# Mutations in a nanobody designed against FixL

The target is the bacterial sensor protein FixL, or a portion of it. Its site combines a helical stretch with neighboring loops and a short piece of strand.

Target sequence: MASFDHEQLVAVIPDAVIVSGPDGRITFWNAAAERIFGFSAEEAIGQSLDLIIPERQRPAHWNGYEKTMQTGVTRYGTSLLKVPALHKDGSSLSIAFTVALMHDADGTISGIVAVVRDETERWQQDRELRRKLKELQAKVAE

Starting nanobody (VHH): EVQLVESGGGLVQAGGSLRLSCVASGITLGDGMLAWYRQPPGNERDWVATIVGSSKYYADSVKGRFTVSRDNAKNTLYLQMNSLEPEDTATYYCWDRRNDIWGQGTLVTVSS

The predicted pose of the binder on its target:
């Protein structure tokens, strides 16, 4: 009876866990997704992934999504993907994420899982450090 | 003009079959992501089936009864609906993801 509580595990994970179906609409949205993106699960479930994808990135995102659904495999494997995203208030986020595929009992894809970390603060810190390094390098070159 | 036009809806008794068609004009459907949705009276639009390339996906409520297919020579998406139930009563829409275009819908009514 030492069964592992998978529902609680996903609920407490501090990274966002999002699932979308064969039509590209959200079917699962954990508590971290609510915190990071600002949408409640009630608001997000049933919506297109466009909810959090900036317009400029949508063509590339959907091209990749279609290819995954067409081929049954993700081209990225376990590679970390880094992209901008949208918060509910319209502000820009910098996220890093990985994807996995879920399957029905008959072996067909039932969903695509994204595990998403908010890296907005790290990205901003990196930008500040790079700016400061350039200023110091310019001073040394004088 | 780019459009999708559904046809083949109608009144059918429970247990019956219908084949819906969705003909595209002004665009080529190709092997892109295409889907069928349905909107029951007084309810929101629900996903029914998706085809992308040769891969086919179905909502649980229609698995084993409905088949999505496409004929690229006729630029047409199909939905074969078998073993129809009164709960299948809805307006059925086709959708082309690449162009984000919907058809006008075709009404299917399943009587008991």
């Amino acid at each position: 009876m030492a069964s592992f509580d998978h529902e609680q595990l996903v609920a407490v994970i501090p990274d966002a866990v999002i699932v979308s179906g064969p039509d590209g609409r959200i079917t699962f949205w954990n508590a971290a997704a609510e915190r990071i993106f600002g949408f409640s699960a009630e608001e997000a479930i049933g919506q297109s992934l466009d909810l959090i994808i900036p317009e400029r990135q949508r063509p590339a995102h959907w091209n990749g999504y279609e290819k995954t659904m067409q081929t049954g495999v993700t081209r990225y494997g376990t590679s970390l993907l880094k992209v901008p995203a949208l918060h509910k208030d319209g502000s820009s986020l910098s996220i890093a994420f990985t994807v996995a595929l879920m399957h029905d009992a008959d072996g067909t894809i039932s969903g695509i899982v994204a595990v998403v970390r908010d890296e907005t603060e790290r990205w901003q810190q990196d930008r500040e450090l790079r700016r400061k390094l350039k200023e110091l390098q310019a001073k040394v070159a004088e | 003009e780019v459009q999708l036009v559904e046809s083949g809806g109608g009144l059918v008794q429970a247990g019956g079959s219908l084949r819906l068609s969705c003909v595209a004009s002004g665009i080529t459907l190709g092997d892109g992501m295409l889907a069928w949705y349905r909107q029951p009276p007084g309810n929101e639009r629900d996903w029914v089936a998706t085809i992308v390339g040769s891969s086919k996906y179905y909502a649980d409520s229609v698995k084993g009864r409905f088949t999505v297919s496409r004929d690229n020579a006729k630029n047409t998406l199909y939905l074969q609906m078998n073993s129809l139930e009164p709960e299948d009563t809805a307006t059925y829409y086709c959708w082309d993801r690449r162009n984000d275009i919907w058809g006008q819908g075709t009404l299917v009514t399943v009587s008991s």

All structures and binding effects here are computed, and no binder has been made or tested. Residues are numbered sequentially along each chain, without an antibody numbering scheme.

The target's helical stretch presents W62, Y65, E66, M69 and Q70, which meet the binder's CDR loops. The binder's framework reaches target P22, D23, R25 and D104. Each candidate carries one mutation and is compared with the current lead, initially the starting nanobody.

## 1. Y57->R

Binder Y57, in CDR2, rests against target P22, M69 and I109 and hydrogen-bonds to the M69 backbone. Predicted affinity for Y57->R: a large decline from the current lead. The candidate cannot be placed reliably on the target. A flexible, charged side chain is probably a poor substitute for a ring on this nonpolar patch.

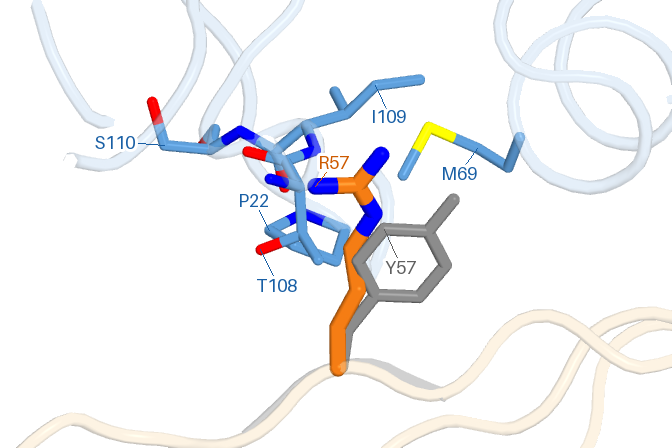
Y57->R overlaid on the earlier pose near target P22, M69 and I109, with the old side chain gray, the new one orange and target residues blue. The close-ups each come from a single predicted structure, whose polar contacts are dashed; the text follows the consensus of the predictions, so the two can differ.

## 2. T50->S

Binder T50, in CDR2, only grazes target P22 and D23. The T50->S variant shows much poorer predicted binding. Its position on the target is uncertain. Serine keeps the hydroxyl but lacks the methyl group, so threonine's branched shape may matter, although such light contacts do not explain so large a loss.

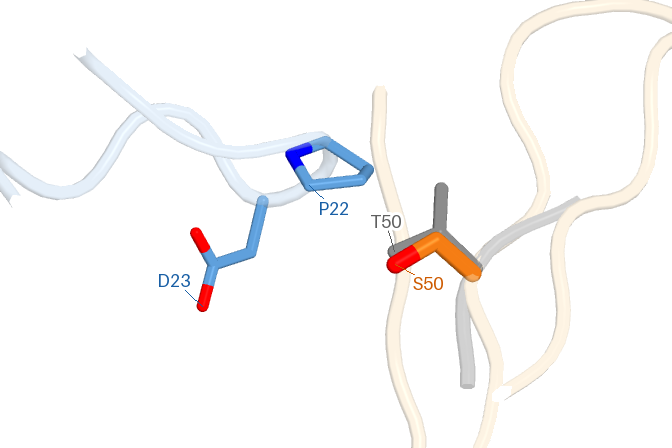
T50->S beside target P22 and D23.

## 3. R97->K

Binder R97, in CDR3, lies against target W62. Once R97->K is made, the binder is expected to grip about as tightly as the current lead. Lysine keeps the W62 contact and forms a salt bridge with target D50. Elsewhere, binder M33 trades target M69 for D23, and binder K63 pairs with target D106. Either long, positive side chain seems to serve, and the lead retains arginine.

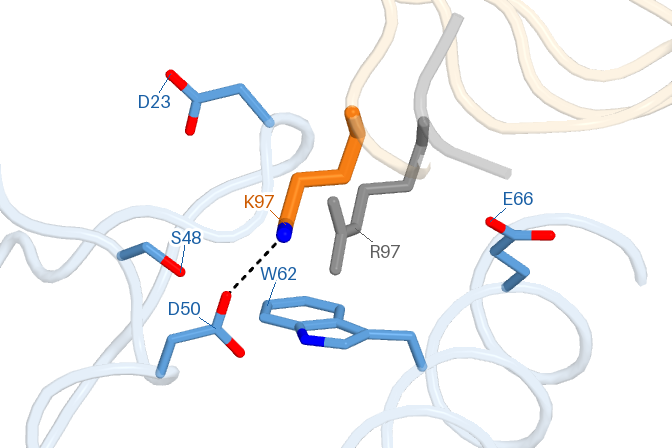
R97->K with target residues including D50, W62 and E66.

## 4. S55->P

Binder S55, in CDR2, hydrogen-bonds to the backbone of target Q70. Modelled affinity following S55->P is essentially unchanged. Proline leans against Q70 without that bond, and binder M33 gains contact with target D23. The hydrogen bond appears replaceable by simple contact, but the mutation is not carried forward.

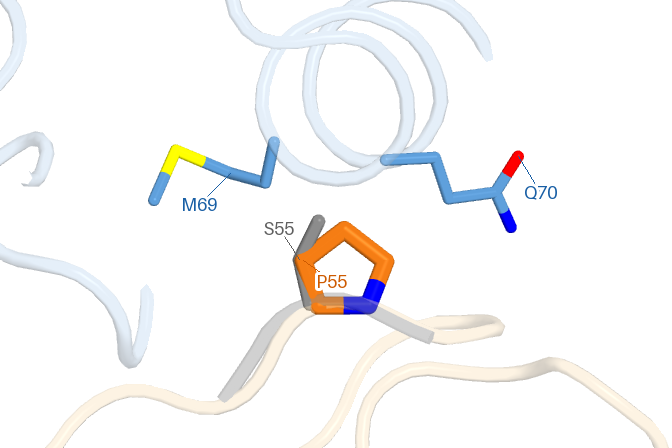
S55->P beside target M69 and Q70.

## 5. Y57->Q

This mutation replaces the binder tyrosine that covers target P22, M69 and I109 and bonds to the M69 backbone. Y57->Q greatly weakens predicted binding. No dependable binding arrangement emerges. Glutamine is neutral and can form hydrogen bonds, which suggests that those properties cannot make up for a missing aromatic face.

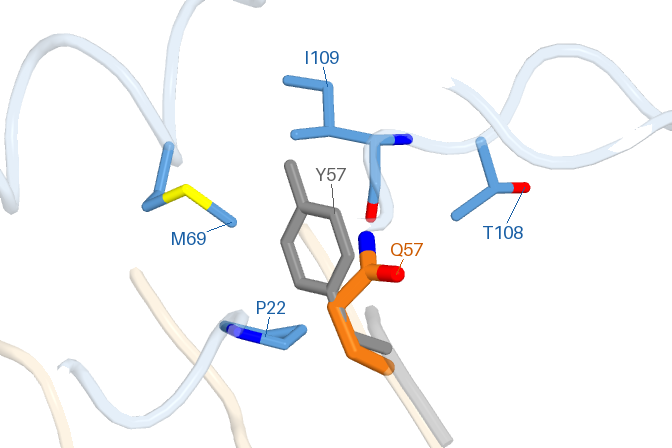
Y57->Q near target P22, M69, T108 and I109.

## 6. G53->D

Binder G53, in CDR2, makes only marginal contact with target Q70. Predicted affinity for G53->D: a decline from the current lead. The modelled placement is unreliable. Aspartate adds bulk and charge and restricts the backbone, any of which might disturb the loop.

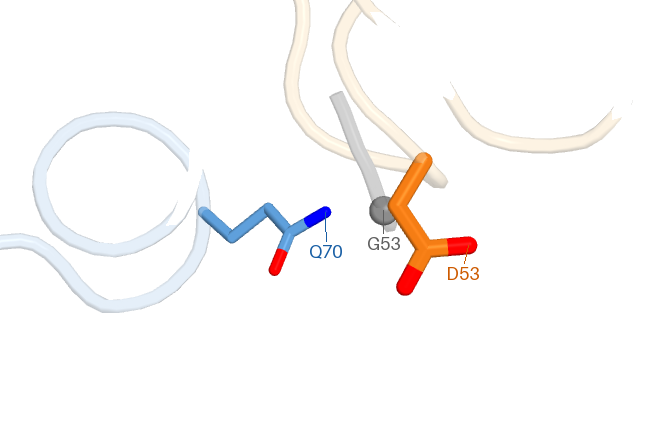
G53->D beside target Q70.

## 7. T50->R

Binder T50 sits at the edge of contact with target P22 and D23. The T50->R variant shows far poorer computed binding. It finds no well-defined position, despite the opposite charge available on D23. Since serine also fares badly, the position may need something close to threonine's size and shape.

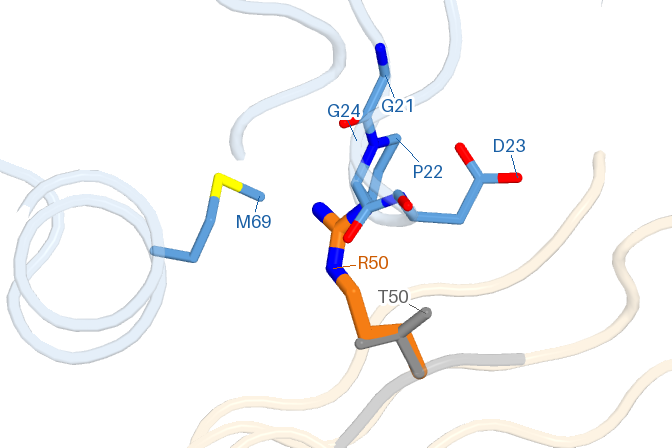
T50->R overlaid on the earlier pose, near target residues including P22, D23 and M69.

## 8. D100->N

Binder D100, in CDR3, has no persistent contact with the target. Once D100->N is made, the binder is predicted to hold much more loosely than the current lead. The complex is poorly defined, and interface contacts offer no explanation. The aspartate's charge may help organize CDR3 itself.

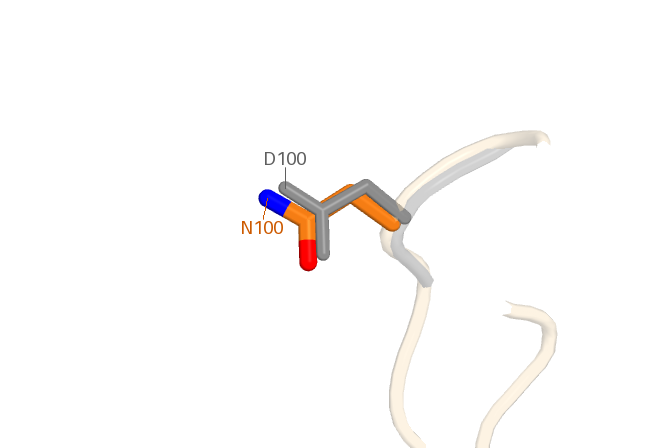
D100->N overlaid on the earlier pose, with no target residue close enough to draw.

## 9. Y57->E

Glutamate replaces binder Y57, which contacts target P22, M69 and I109. Computed affinity following Y57->E is far lower. The candidate has no trustworthy orientation on the target. With negative, positive and neutral polar replacements all faring poorly, loss of the ring is their likely common cause.

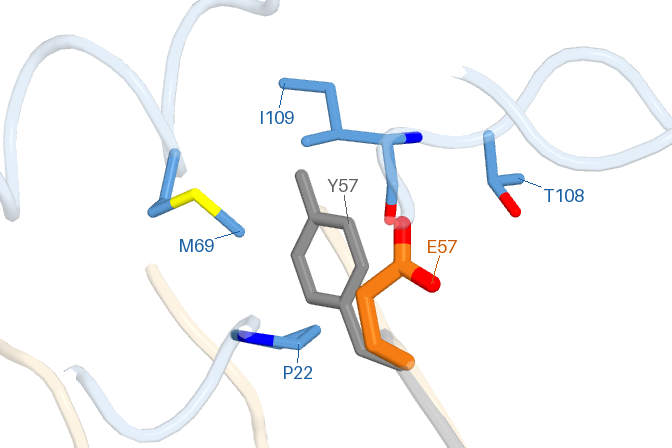
Y57->E overlaid on the earlier pose near target P22, M69, T108 and I109.

## 10. R98->K

Binder R98, in CDR3, forms a salt bridge with target E66. R98->K improves predicted binding, and this candidate becomes the current lead. Lysine makes no lasting target contact, while binder M33 exchanges target M69 for D23. These changes do not readily explain the gain, particularly as the same M33 shift accompanied R97->K without benefit. The salt bridge from position 98 appears dispensable.

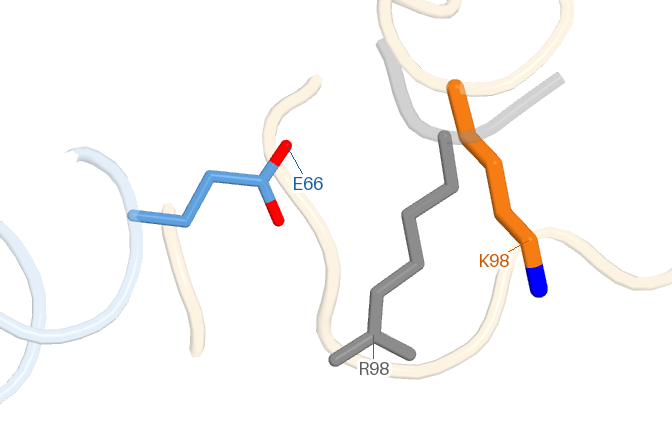
R98->K near target E66.

## 11. Y57->F

In the current lead, binder Y57 still touches target P22, M69 and I109 and bonds to the M69 backbone. Predicted affinity for Y57->F: an improvement, so the mutation joins K98 in the lead. Phenylalanine stays against P22 and M69 but gives up the hydrogen bond and the I109 contact. Binder T50 gains a hydrogen bond to the backbone of target P22. The ring seems to be the important part, and removing its hydroxyl may let CDR2 settle more favorably.

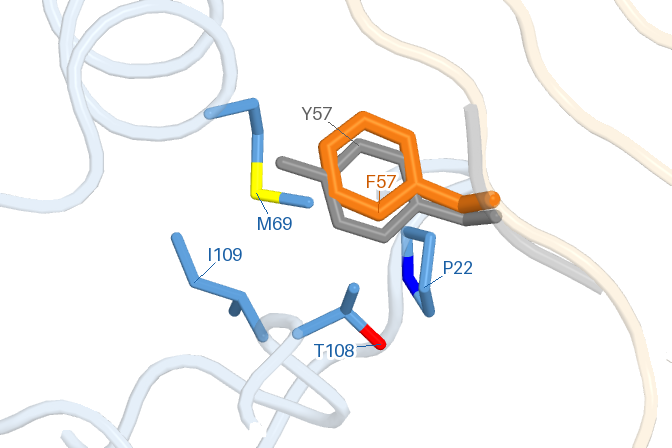
Y57->F near target P22, M69, T108 and I109.

## 12. R97->H

Binder R97 lies against target W62 and, in the current lead, also forms a salt bridge with target E66. The R97->H variant shows much poorer modelled binding. Histidine keeps the W62 contact, but the salt bridge disappears, as does the bond from binder T50 to target P22. Shorter and mostly uncharged, histidine probably cannot pair with nearby acidic residues as arginine and lysine can.

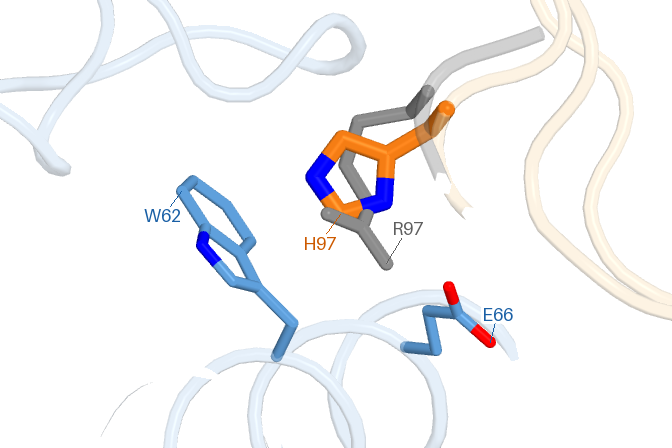
R97->H beside target W62 and E66.

## 13. F57->I

Binder F57 rests on target P22 and M69. Once F57->I is made, the binder is expected to grip far more loosely than the current lead. Its placement becomes uncertain. Isoleucine is nonpolar but branched and smaller, so the patch appears to require a broad, flat ring as well as hydrophobicity.

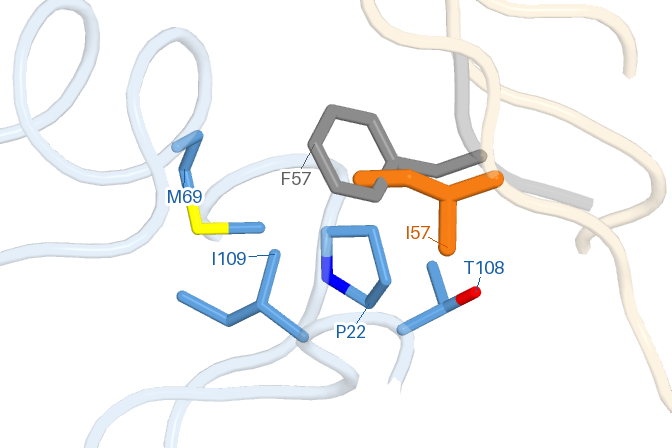
F57->I near target P22, M69, T108 and I109.

## 14. V52->I

Binder V52, in CDR2, contacts target E66 and Q70 in the current lead. Predicted affinity following V52->I is higher, and the lead takes on this mutation. Isoleucine keeps both contacts and also reaches target M69. Binder S55 now touches target Q70 without bonding to its backbone. One extra carbon probably fills a small space along the helix while preserving valine's branching.

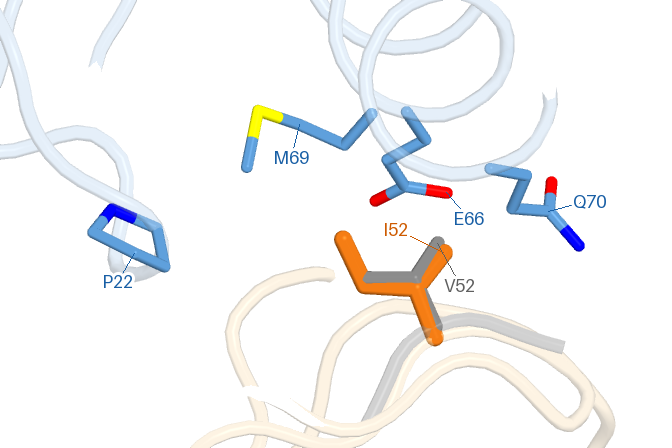
V52->I with target P22, E66, M69 and Q70.

## 15. I52->F

Binder I52 fits against target E66, M69 and Q70. I52->F sharply weakens computed binding, and the lead keeps isoleucine. The candidate has no reliable binding geometry. A rigid ring is likely too bulky for a space that accommodates valine and isoleucine.

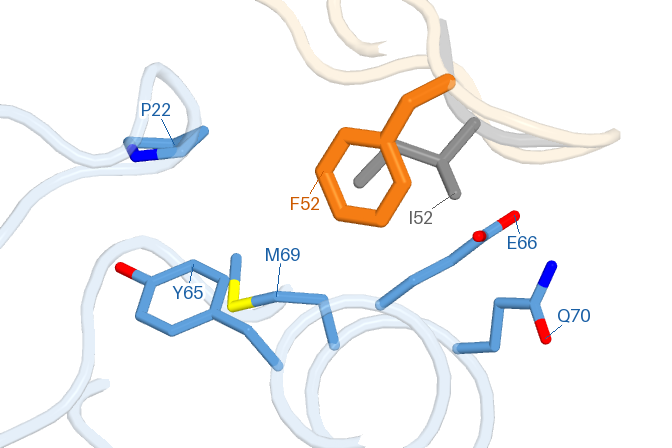
I52->F with target residues including E66, M69 and Q70.

## The final design and what the site favors

The best design combines R98->K, Y57->F and V52->I. It is predicted to bind far better than the starting nanobody, with a confidently modelled interface.

Final sequence: EVQLVESGGGLVQAGGSLRLSCVASGITLGDGMLAWYRQPPGNERDWVATIIGSSKFYADSVKGRFTVSRDNAKNTLYLQMNSLEPEDTATYYCWDRKNDIWGQGTLVTVSS

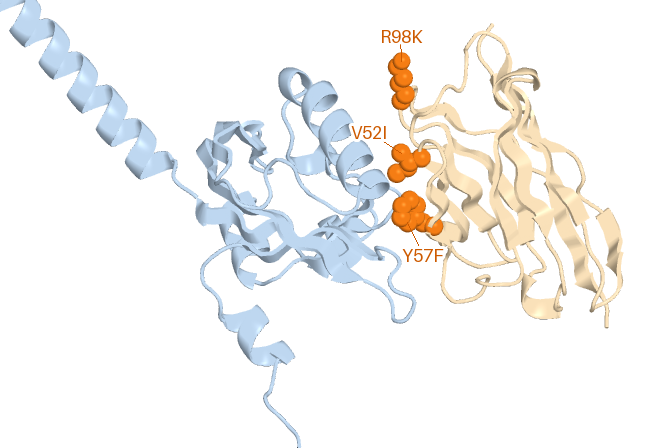
The final complex, with the target pale blue, the binder pale orange and the mutated side chains as orange spheres.

The predictions favor an aromatic ring at binder position 57, preferably phenylalanine, which in the final design covers target P22, M69 and T108. Position 52 suits a medium-sized, branched nonpolar residue against target E66, M69 and Q70. Position 50 favors threonine, which bonds to the target P22 backbone. Position 97 favors a long, positive side chain that can lie against target W62 and reach an acidic residue. Lysine is preferred to arginine at 98, and position 55 tolerates serine or proline.

Other binder contacts are present but were never varied. M33 meets target D23, Y65 and E66, Y37 hydrogen-bonds to target D23 and R25, and W47 rests on target P22 and D23. Binder K63 pairs with target D104 and D106, while binder D60 remains near the like-charged D104.

The predictions argue against nonaromatic residues at binder position 57, phenylalanine at 52, serine or arginine at 50, and histidine at 97. They also favor keeping binder G53 and D100, even though these residues make little or no contact with the target.